Q: The target is a bacterial STAS/SEC14 domain-containing protein, possibly one domain of it: MLEHGSFSMEINAQTLIIRCYGAWNIQTVIRMCQEYKEHVNSISDSPWACLVDFTQWELSTPEMWEHIDELNEWGNANNQKFEAVVCSLSIQKHLMEISHDVLTNVDARFFDNLTQAYEWLDEVGVYQQ

The starting nanobody, numbered sequentially along its chain, is: EVQLVESGGGLVQTGGSLRLSCTASGSISSFRGMGWYRQVPGTQYELVAGINSGGSIAYEDSVKGRFTISRDNAKNTLYLQMNSLKPEDTGMYYCAGIRRGILRWSWGQGTQVTVSS

Predicted starting complex, target first:
């Protein structure tokens, strides 16, 4: 397996939490997109949210963003209503802002830290602390 | 399909300046994001500077204060002014952009920047 970097995923109530680590190559991106949809299938019959934890993520190959745009279009068409993103780098935030342009049905927000993101997702009723 | 062509790379001494240009075959106002990426051989690509359709700009920390991204919509051109160049800025520089309604990023062929000590 030629993957670089890693991620973990878990479901809390109606929120998919993805934690990203290190620098990703395209093989890691492709597997992430597959697992993302597999996890979300268990909650996608109702409004759901994604929490993207980039606090330990570096960056990925630029080809990642084509896959992310496709994934975001899928989420927008499949009951996604919220997305919370926590970045450690301004470049990460910039790229995510661009990717969020396709999310017409999603309230997507950036937070300075995970605590604020969890508080918002709890407030909107998709996360249980 | 809009094509992107970079120019302005070259060999320059430490402390020198270069201005990269990226000319689009169509309107750059249709882009929801554009930027300059660089790659040093053996490393991953990194976004050096980006600008979105609303005019928001971001820089990689190592170039902030030295590099300036700008665009001229009338000339369909994106620029990267690179000042106070260092040997670690050496790499292939690519212009890239993403248009509204299109999922695939457009990429140029790249222009080489080499900074000698």
């Amino acid at each position: 397996m030629l993957e670089h970097g890693s991620f973990s995923m878990e479901i809390n109530a109606q929120t998919l939490i993805i934690r990203c680590y290190g620098a990703w190559n395209i093989q890691t991106v492709i597997r992430m997109c597959q697992e993302y949809k597999e996890h979300v299938n268990s909650i996608s019959d109702s409004p759901w949210a994604c929490l993207v934890d980039f606090t330990q993520w570096e960056l990925s190959t630029p080809e990642m963003w084509e896959h992310i745009d496709e994934l975001n279009e899928w989420g927008n068409a499949n009951n996604q209503k919220f997305e919370a993103v926590v970045c450690s780098l301004s470049i990460q935030k910039h790229l995510m802002e661009i990717s969020h342009d396709v999310l017409t049905n999603v309230d997507a927000r950036f937070f300075d830290n995970l605590t604020q993101a969890y508080e918002w997702l709890d407030e909107v009723g998709v996360y249980q602390q | 399909e809009v094509q992107l062509v970079e120019s302005g790379g070259g060999l320059v001494q430490t402390g020198g300046s270069l201005r990269l240009s990226c000319t689009a075959s169509g309107s750059i106002s249709s882009f929801r994001g554009m930027g300059w990426y660089r790659q040093v051989p053996g490393t991953q690509y990194e976004l050096v500077a980006g600008i979105n359709s609303g005019g928001s700009i971001a820089y990689e920390d190592s170039v902030k204060g030295r590099f300036t991204i700008s665009r001229d919509n009338a000339k369909n051109t994106l620029y990267l002014q690179m000042n106070s160049l260092k040997p670690e800025d050496t790499g292939m520089y690519y212009c890239a952009g993403i248009r509204r309604g299109i999922l695939r990023w457009s990429w140029g062929q790249g222009t080489q920047v080499t900074v000698s000590s």

A: All structures and outcomes here come from computer models, and none has been checked by experiment.

Q: The first step is S53G/R104K, in the binder's CDR2 and CDR3. What happens?

A: Predicted binding is improved, and this design becomes the incumbent, the best so far. Position 53 has no steady target contact before or after. Arg104 forms a salt bridge with target Glu66, which Lys104 only grazes, and binder Trp105 stops resting on target Trp65. These contacts don't explain the gain.

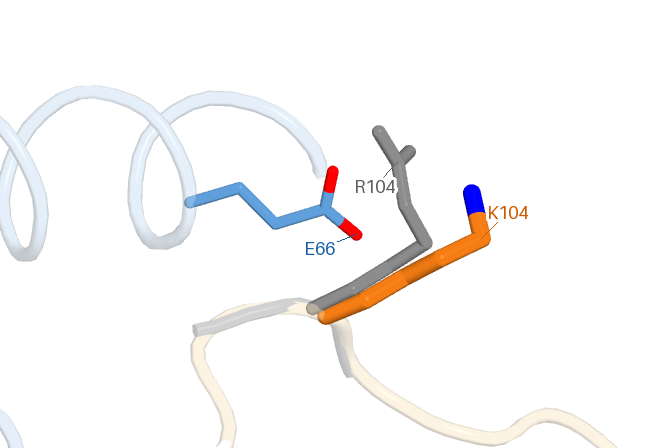
R104K beside target Glu66, with the old side chain gray, the new one orange and target residues blue. Each close-up shows one of several predicted models, with close polar atoms joined by dashes; only those that persist from model to model count as bonds in the text.

Q: What about G50D/L103I, also in CDR2 and CDR3?

A: It brings a large predicted loss, with no reliable placement on the target. In the incumbent, Gly50 brushes target His94, and Leu103 lies against target Asp69, Glu70 and Glu73. A buried charge at 50 or altered branching at 103 could be responsible.

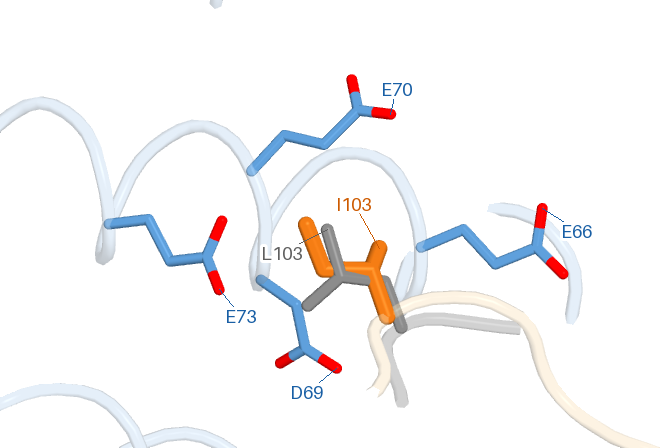
L103I with target Glu66, Asp69, Glu70 and Glu73.

Q: How does I51F, in CDR2, fare?

A: It is predicted to bind much more weakly. Ile51 makes a backbone hydrogen bond to target His94, whereas Phe51 only skims target His94 and Ile98. Binder Asn52 gains a hydrogen bond to target Glu97, and Trp105 settles against target Glu66, but these don't compensate. The ring may shift the CDR2 backbone.

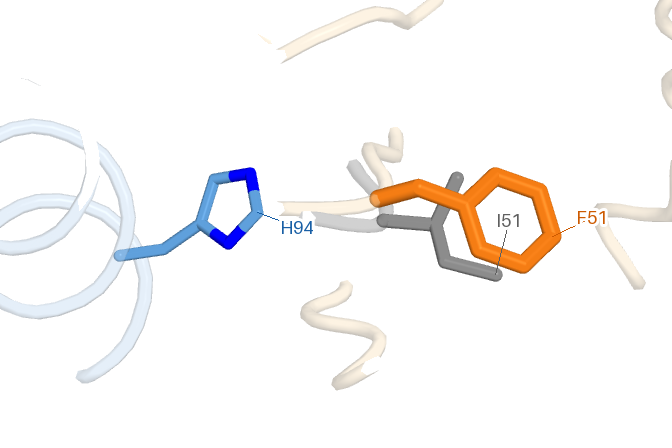
I51F near target His94.

Q: And R32W, in CDR1?

A: Predicted binding is greatly reduced, and the complex has no dependable arrangement. Arg32 forms a salt bridge with target Asp69, hydrogen-bonds to the backbone of target Ile98 and leans on target Asp101. Tryptophan lacks the charge and flexible reach that probably suit this acidic spot.

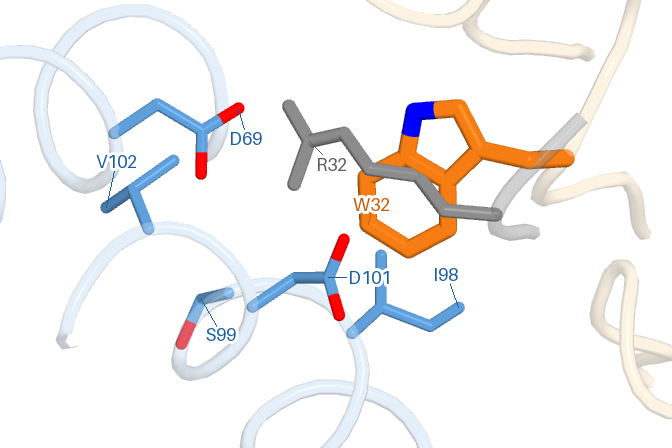
R32W with target Asp69, Ile98, Ser99, Asp101 and Val102.

Q: What does G33P/G50W/Y59F/L103I do?

A: The predicted loss is large, and docking becomes uncertain. In the incumbent, Gly33 sits at the edge of target Ile98, Gly50 is near target His94, and Tyr59's backbone bonds to target Ser90. Proline restricts the backbone and tryptophan demands room, but neither can be singled out among four mutations.

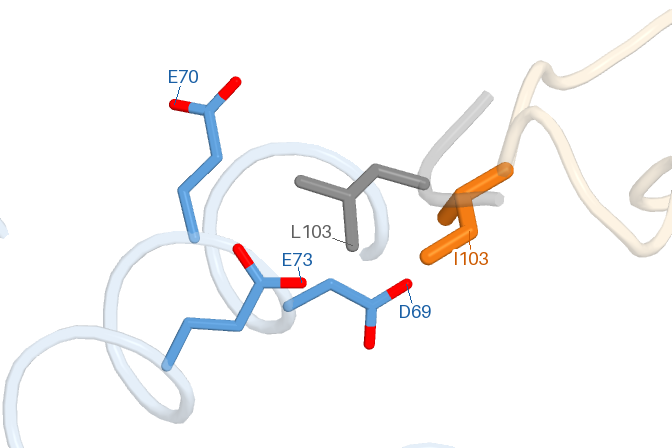
L103I against target Asp69, Glu70 and Glu73.

Q: What happens with R32Y?

A: This variant is predicted to bind far more weakly, with no convincing pose. Tyrosine can donate a hydrogen bond, but it cannot replace arginine's salt bridge to target Asp69.

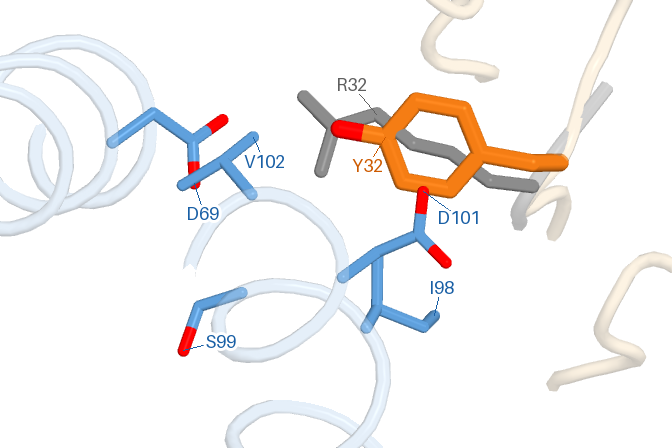
R32Y among target Asp69, Ile98, Ser99, Asp101 and Val102.

Q: And R32F/L103Y, with rings in both CDR1 and CDR3?

A: Predicted binding is sharply reduced, and the binder finds no settled position. Losing Arg32's link to target Asp69 could be enough, judging from the single mutations there. That leaves the effect of tyrosine at 103 unknown.

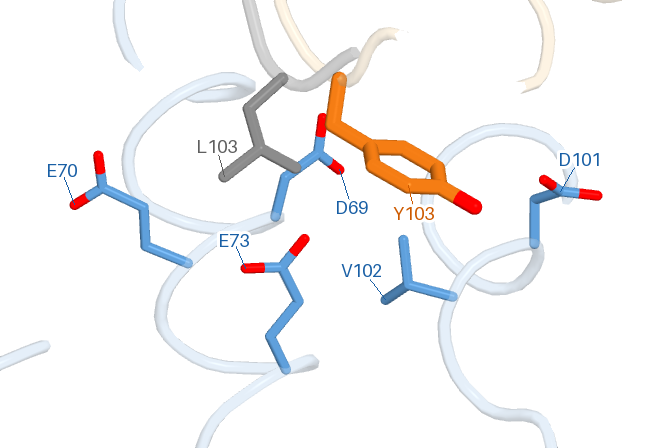
L103Y with target Asp69, Glu70, Glu73, Asp101 and Val102.

Q: What does G50L do alone?

A: It causes a large predicted loss and leaves the binding geometry unresolved. Gly50 lies close to target His94 without a side chain, so leucine plausibly crowds the helix carrying that histidine.

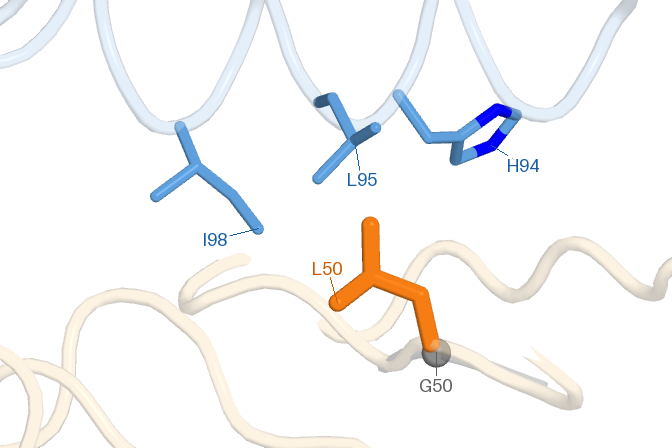
G50L facing target His94, Leu95 and Ile98.

Q: How about I51E/Y59E, both in CDR2?

A: The pair is predicted to bind much more weakly, with no trustworthy pose. The original residues use their backbones to hydrogen-bond to target His94 and Ser90. Glutamates could make the same bonds in principle, so the trouble may be a disturbed loop or extra negative charge near an acidic target.

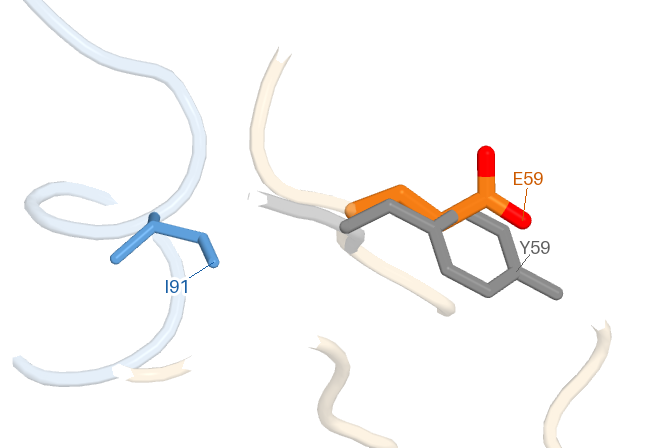
Y59E near target Ile91.

Q: What comes of G50H/A58I/I98M/K104N?

A: A large predicted loss follows, and the model cannot place the binder confidently. Ala58 rests on target His94 and Gly50 borders it, so enlarging both may overfill that space. The binder's own Ile98 only grazes target Ile98, as Lys104 does target Glu66. The four effects cannot be separated.

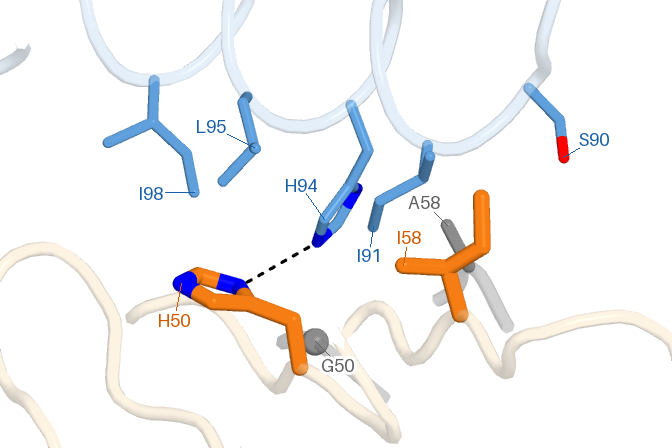
A58I and G50H with target Ser90, Ile91, His94, Leu95 and Ile98.

Q: And Y59H?

A: Predicted binding is essentially unchanged, so the incumbent stays. Tyr59's backbone bond to target Ser90 gives way to light contact between His59 and target Ser90 and Ile91. That bond appears dispensable here.

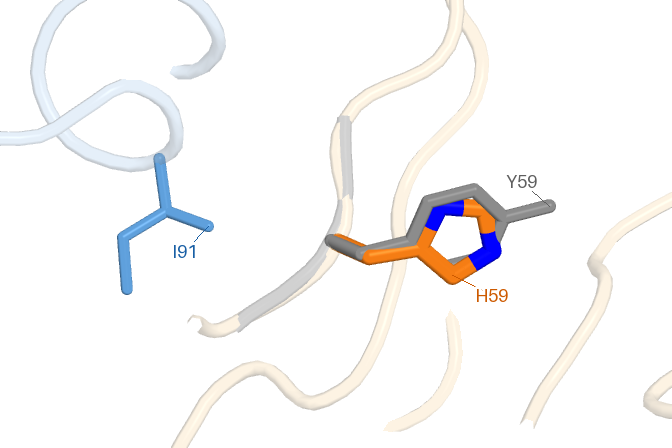
Y59H beside target Ile91.

Q: What does K104I do in CDR3?

A: Predicted binding is heavily reduced, with no clear docking arrangement. Lys104 makes so little contact with target Glu66 that contacts alone don't explain this. Its positive charge may help at a distance, or a β-branched residue may distort the loop.

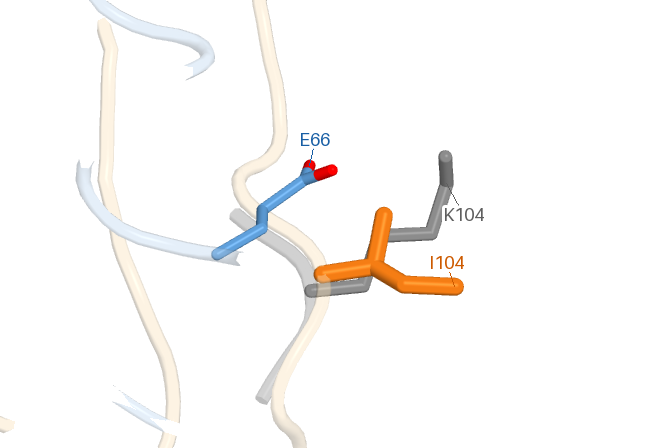
K104I near target Glu66.

Q: What about A58R/L103D?

A: This is a large predicted loss, with the binder's position left in doubt. Aspartate at 103 would face target Asp69, Glu70 and Glu73, inviting repulsion, while arginine needs much more room than Ala58 beside target His94. Either could be the cause.

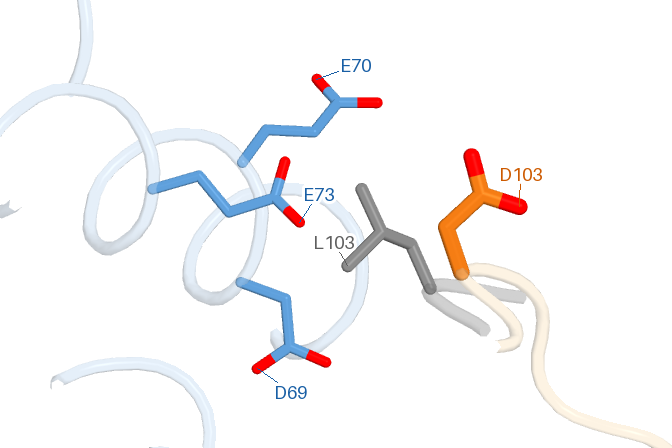
L103D laid onto the earlier design's pose, with target Asp69, Glu70 and Glu73.

Q: How does L103F fare?

A: It is predicted to bind much more tightly and becomes the incumbent. Phe103 keeps leucine's contacts with target Asp69, Glu70 and Glu73 and also reaches target Val102. The broader ring probably covers the carbon portions of those acidic side chains while bridging to the hydrophobic valine.

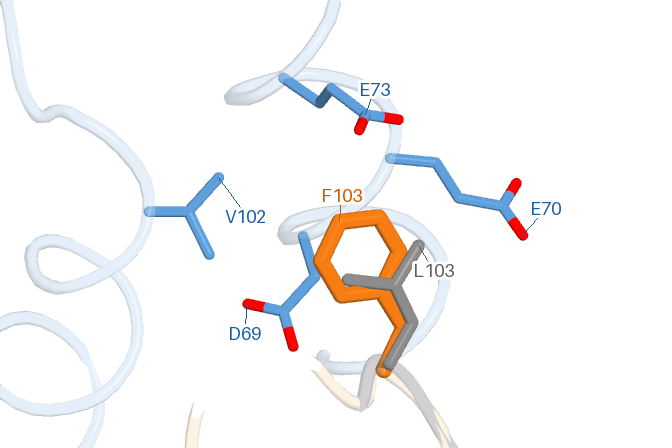
L103F with target Asp69, Glu70, Glu73 and Val102.

Q: What follows from M34I/N52T/R100Y/W105Y, spread over all three CDRs?

A: There is a predicted gain, and all four mutations carry forward. Thr52 sits against target Ile98 and Tyr100 against target Asp101, where their predecessors made only glancing contact. Tyr105 keeps the backbone bond to target Glu66 and rests on that residue, giving up Trp105's contact with target Ile98. Position 34 has no steady target contact either way.

Elsewhere, Arg32 adds packing against target Ile98, while Ile51 loses its bond to target His94. A closer overall fit may explain the gain, but no single mutation can be credited.

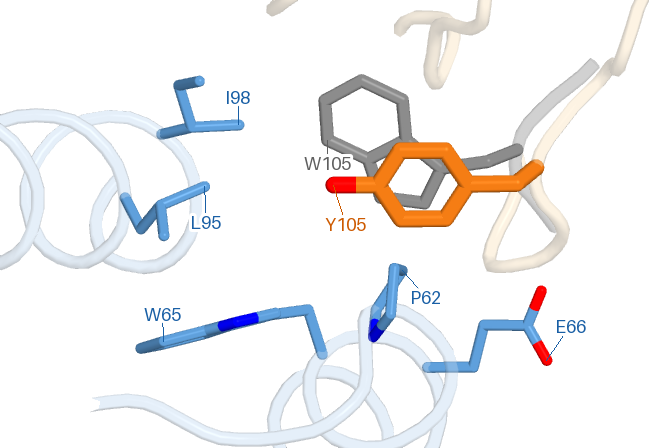
W105Y with target Pro62, Trp65, Glu66, Leu95 and Ile98.

Q: And G50P?

A: Predicted binding is greatly reduced. Pro50 presses on target Ile91 and His94, making more contact than glycine, but Arg32 loses its packing on target Ile98 and Tyr59 its bond to target Ser90. As with leucine, the extra bulk may push the neighbouring residues out of place.

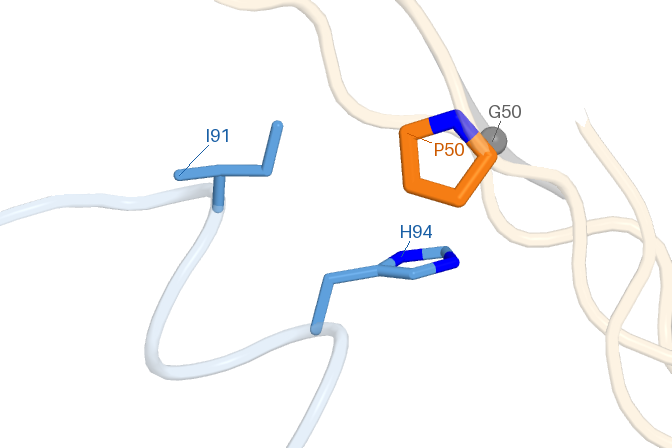
G50P against target Ile91 and His94.

Q: What does F103N do?

A: It is predicted to bind more weakly. Asn103 hydrogen-bonds to the backbone of target Glu66 and touches Glu66 and Asp69, but gives up target Glu70, Glu73 and Val102. The new bond apparently cannot make up for the surface the ring covers.

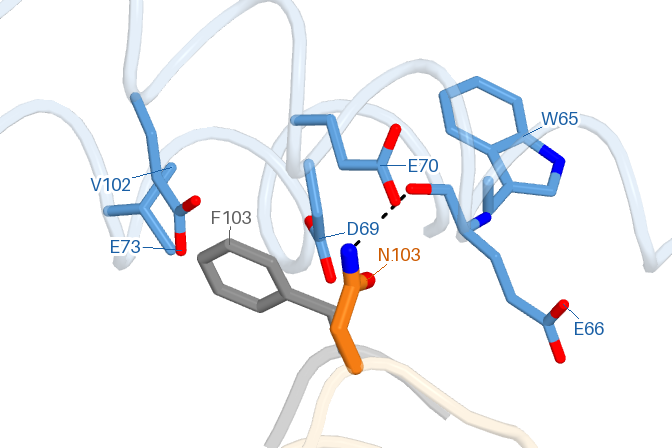
F103N with target Trp65, Glu66, Asp69, Glu70, Glu73 and Val102.

Q: What happens with R32Y in the current incumbent?

A: The predicted loss is again large, with no reliable pose. Tyrosine replaces an arginine that engages target Asp69, Ile98 and Asp101, and the mutations adopted since the earlier attempt don't offset that.

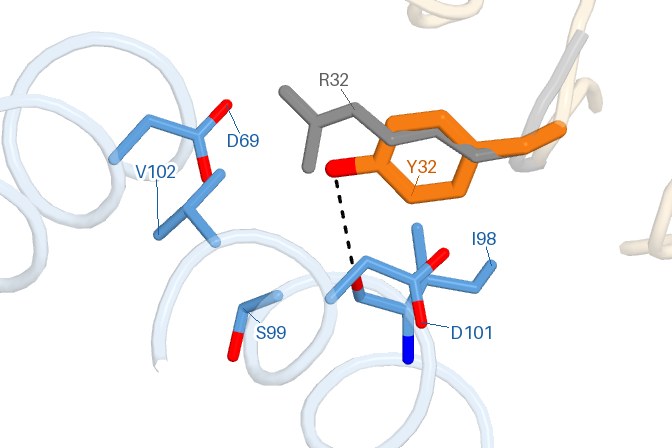
R32Y with target Asp69, Ile98, Ser99, Asp101 and Val102.

Q: Which design is best overall?

A: The one carrying M34I/N52T/S53G/R100Y/L103F/R104K/W105Y. It is predicted to bind much more tightly than the starting nanobody, with a confidently modelled interface: EVQLVESGGGLVQTGGSLRLSCTASGSISSFRGIGWYRQVPGTQYELVAGITGGGSIAYEDSVKGRFTISRDNAKNTLYLQMNSLKPEDTGMYYCAGIRYGIFKYSWGQGTQVTVSS

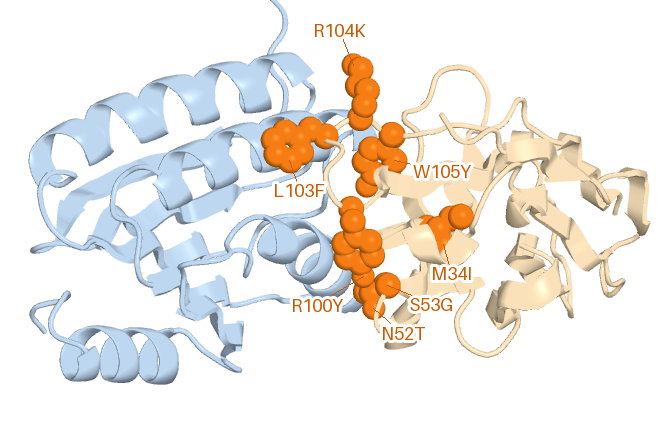
The final complex, with the target pale blue, the binder pale orange and side chains that differ from the start as orange spheres.

Q: What does this target want from a binder?

A: The predictions favor arginine at binder position 32, linking target Asp69 to the Ile98 backbone, and phenylalanine at 103, spanning target Asp69, Glu70, Glu73 and Val102. They favor glycine at 50, next to target His94, and a positive residue at 104, near target Glu66.

Thr52, Tyr100 and Tyr105 are favored as part of a group, meeting target Ile98, Asp101 and Glu66 respectively. Binder Ala58 rests on target His94, and position 59, near target Ser90, accepts tyrosine or histidine. In the framework, Tyr37, Tyr45 and Trp107 surround target Pro62, and Leu47 covers target Ile91 and Leu95, though none of these four is varied.

The predictions argue against aromatic residues at 32, added bulk at 50, phenylalanine at 51, asparagine at 103 and isoleucine at 104. New acidic residues also look unpromising, although they appear only alongside other mutations.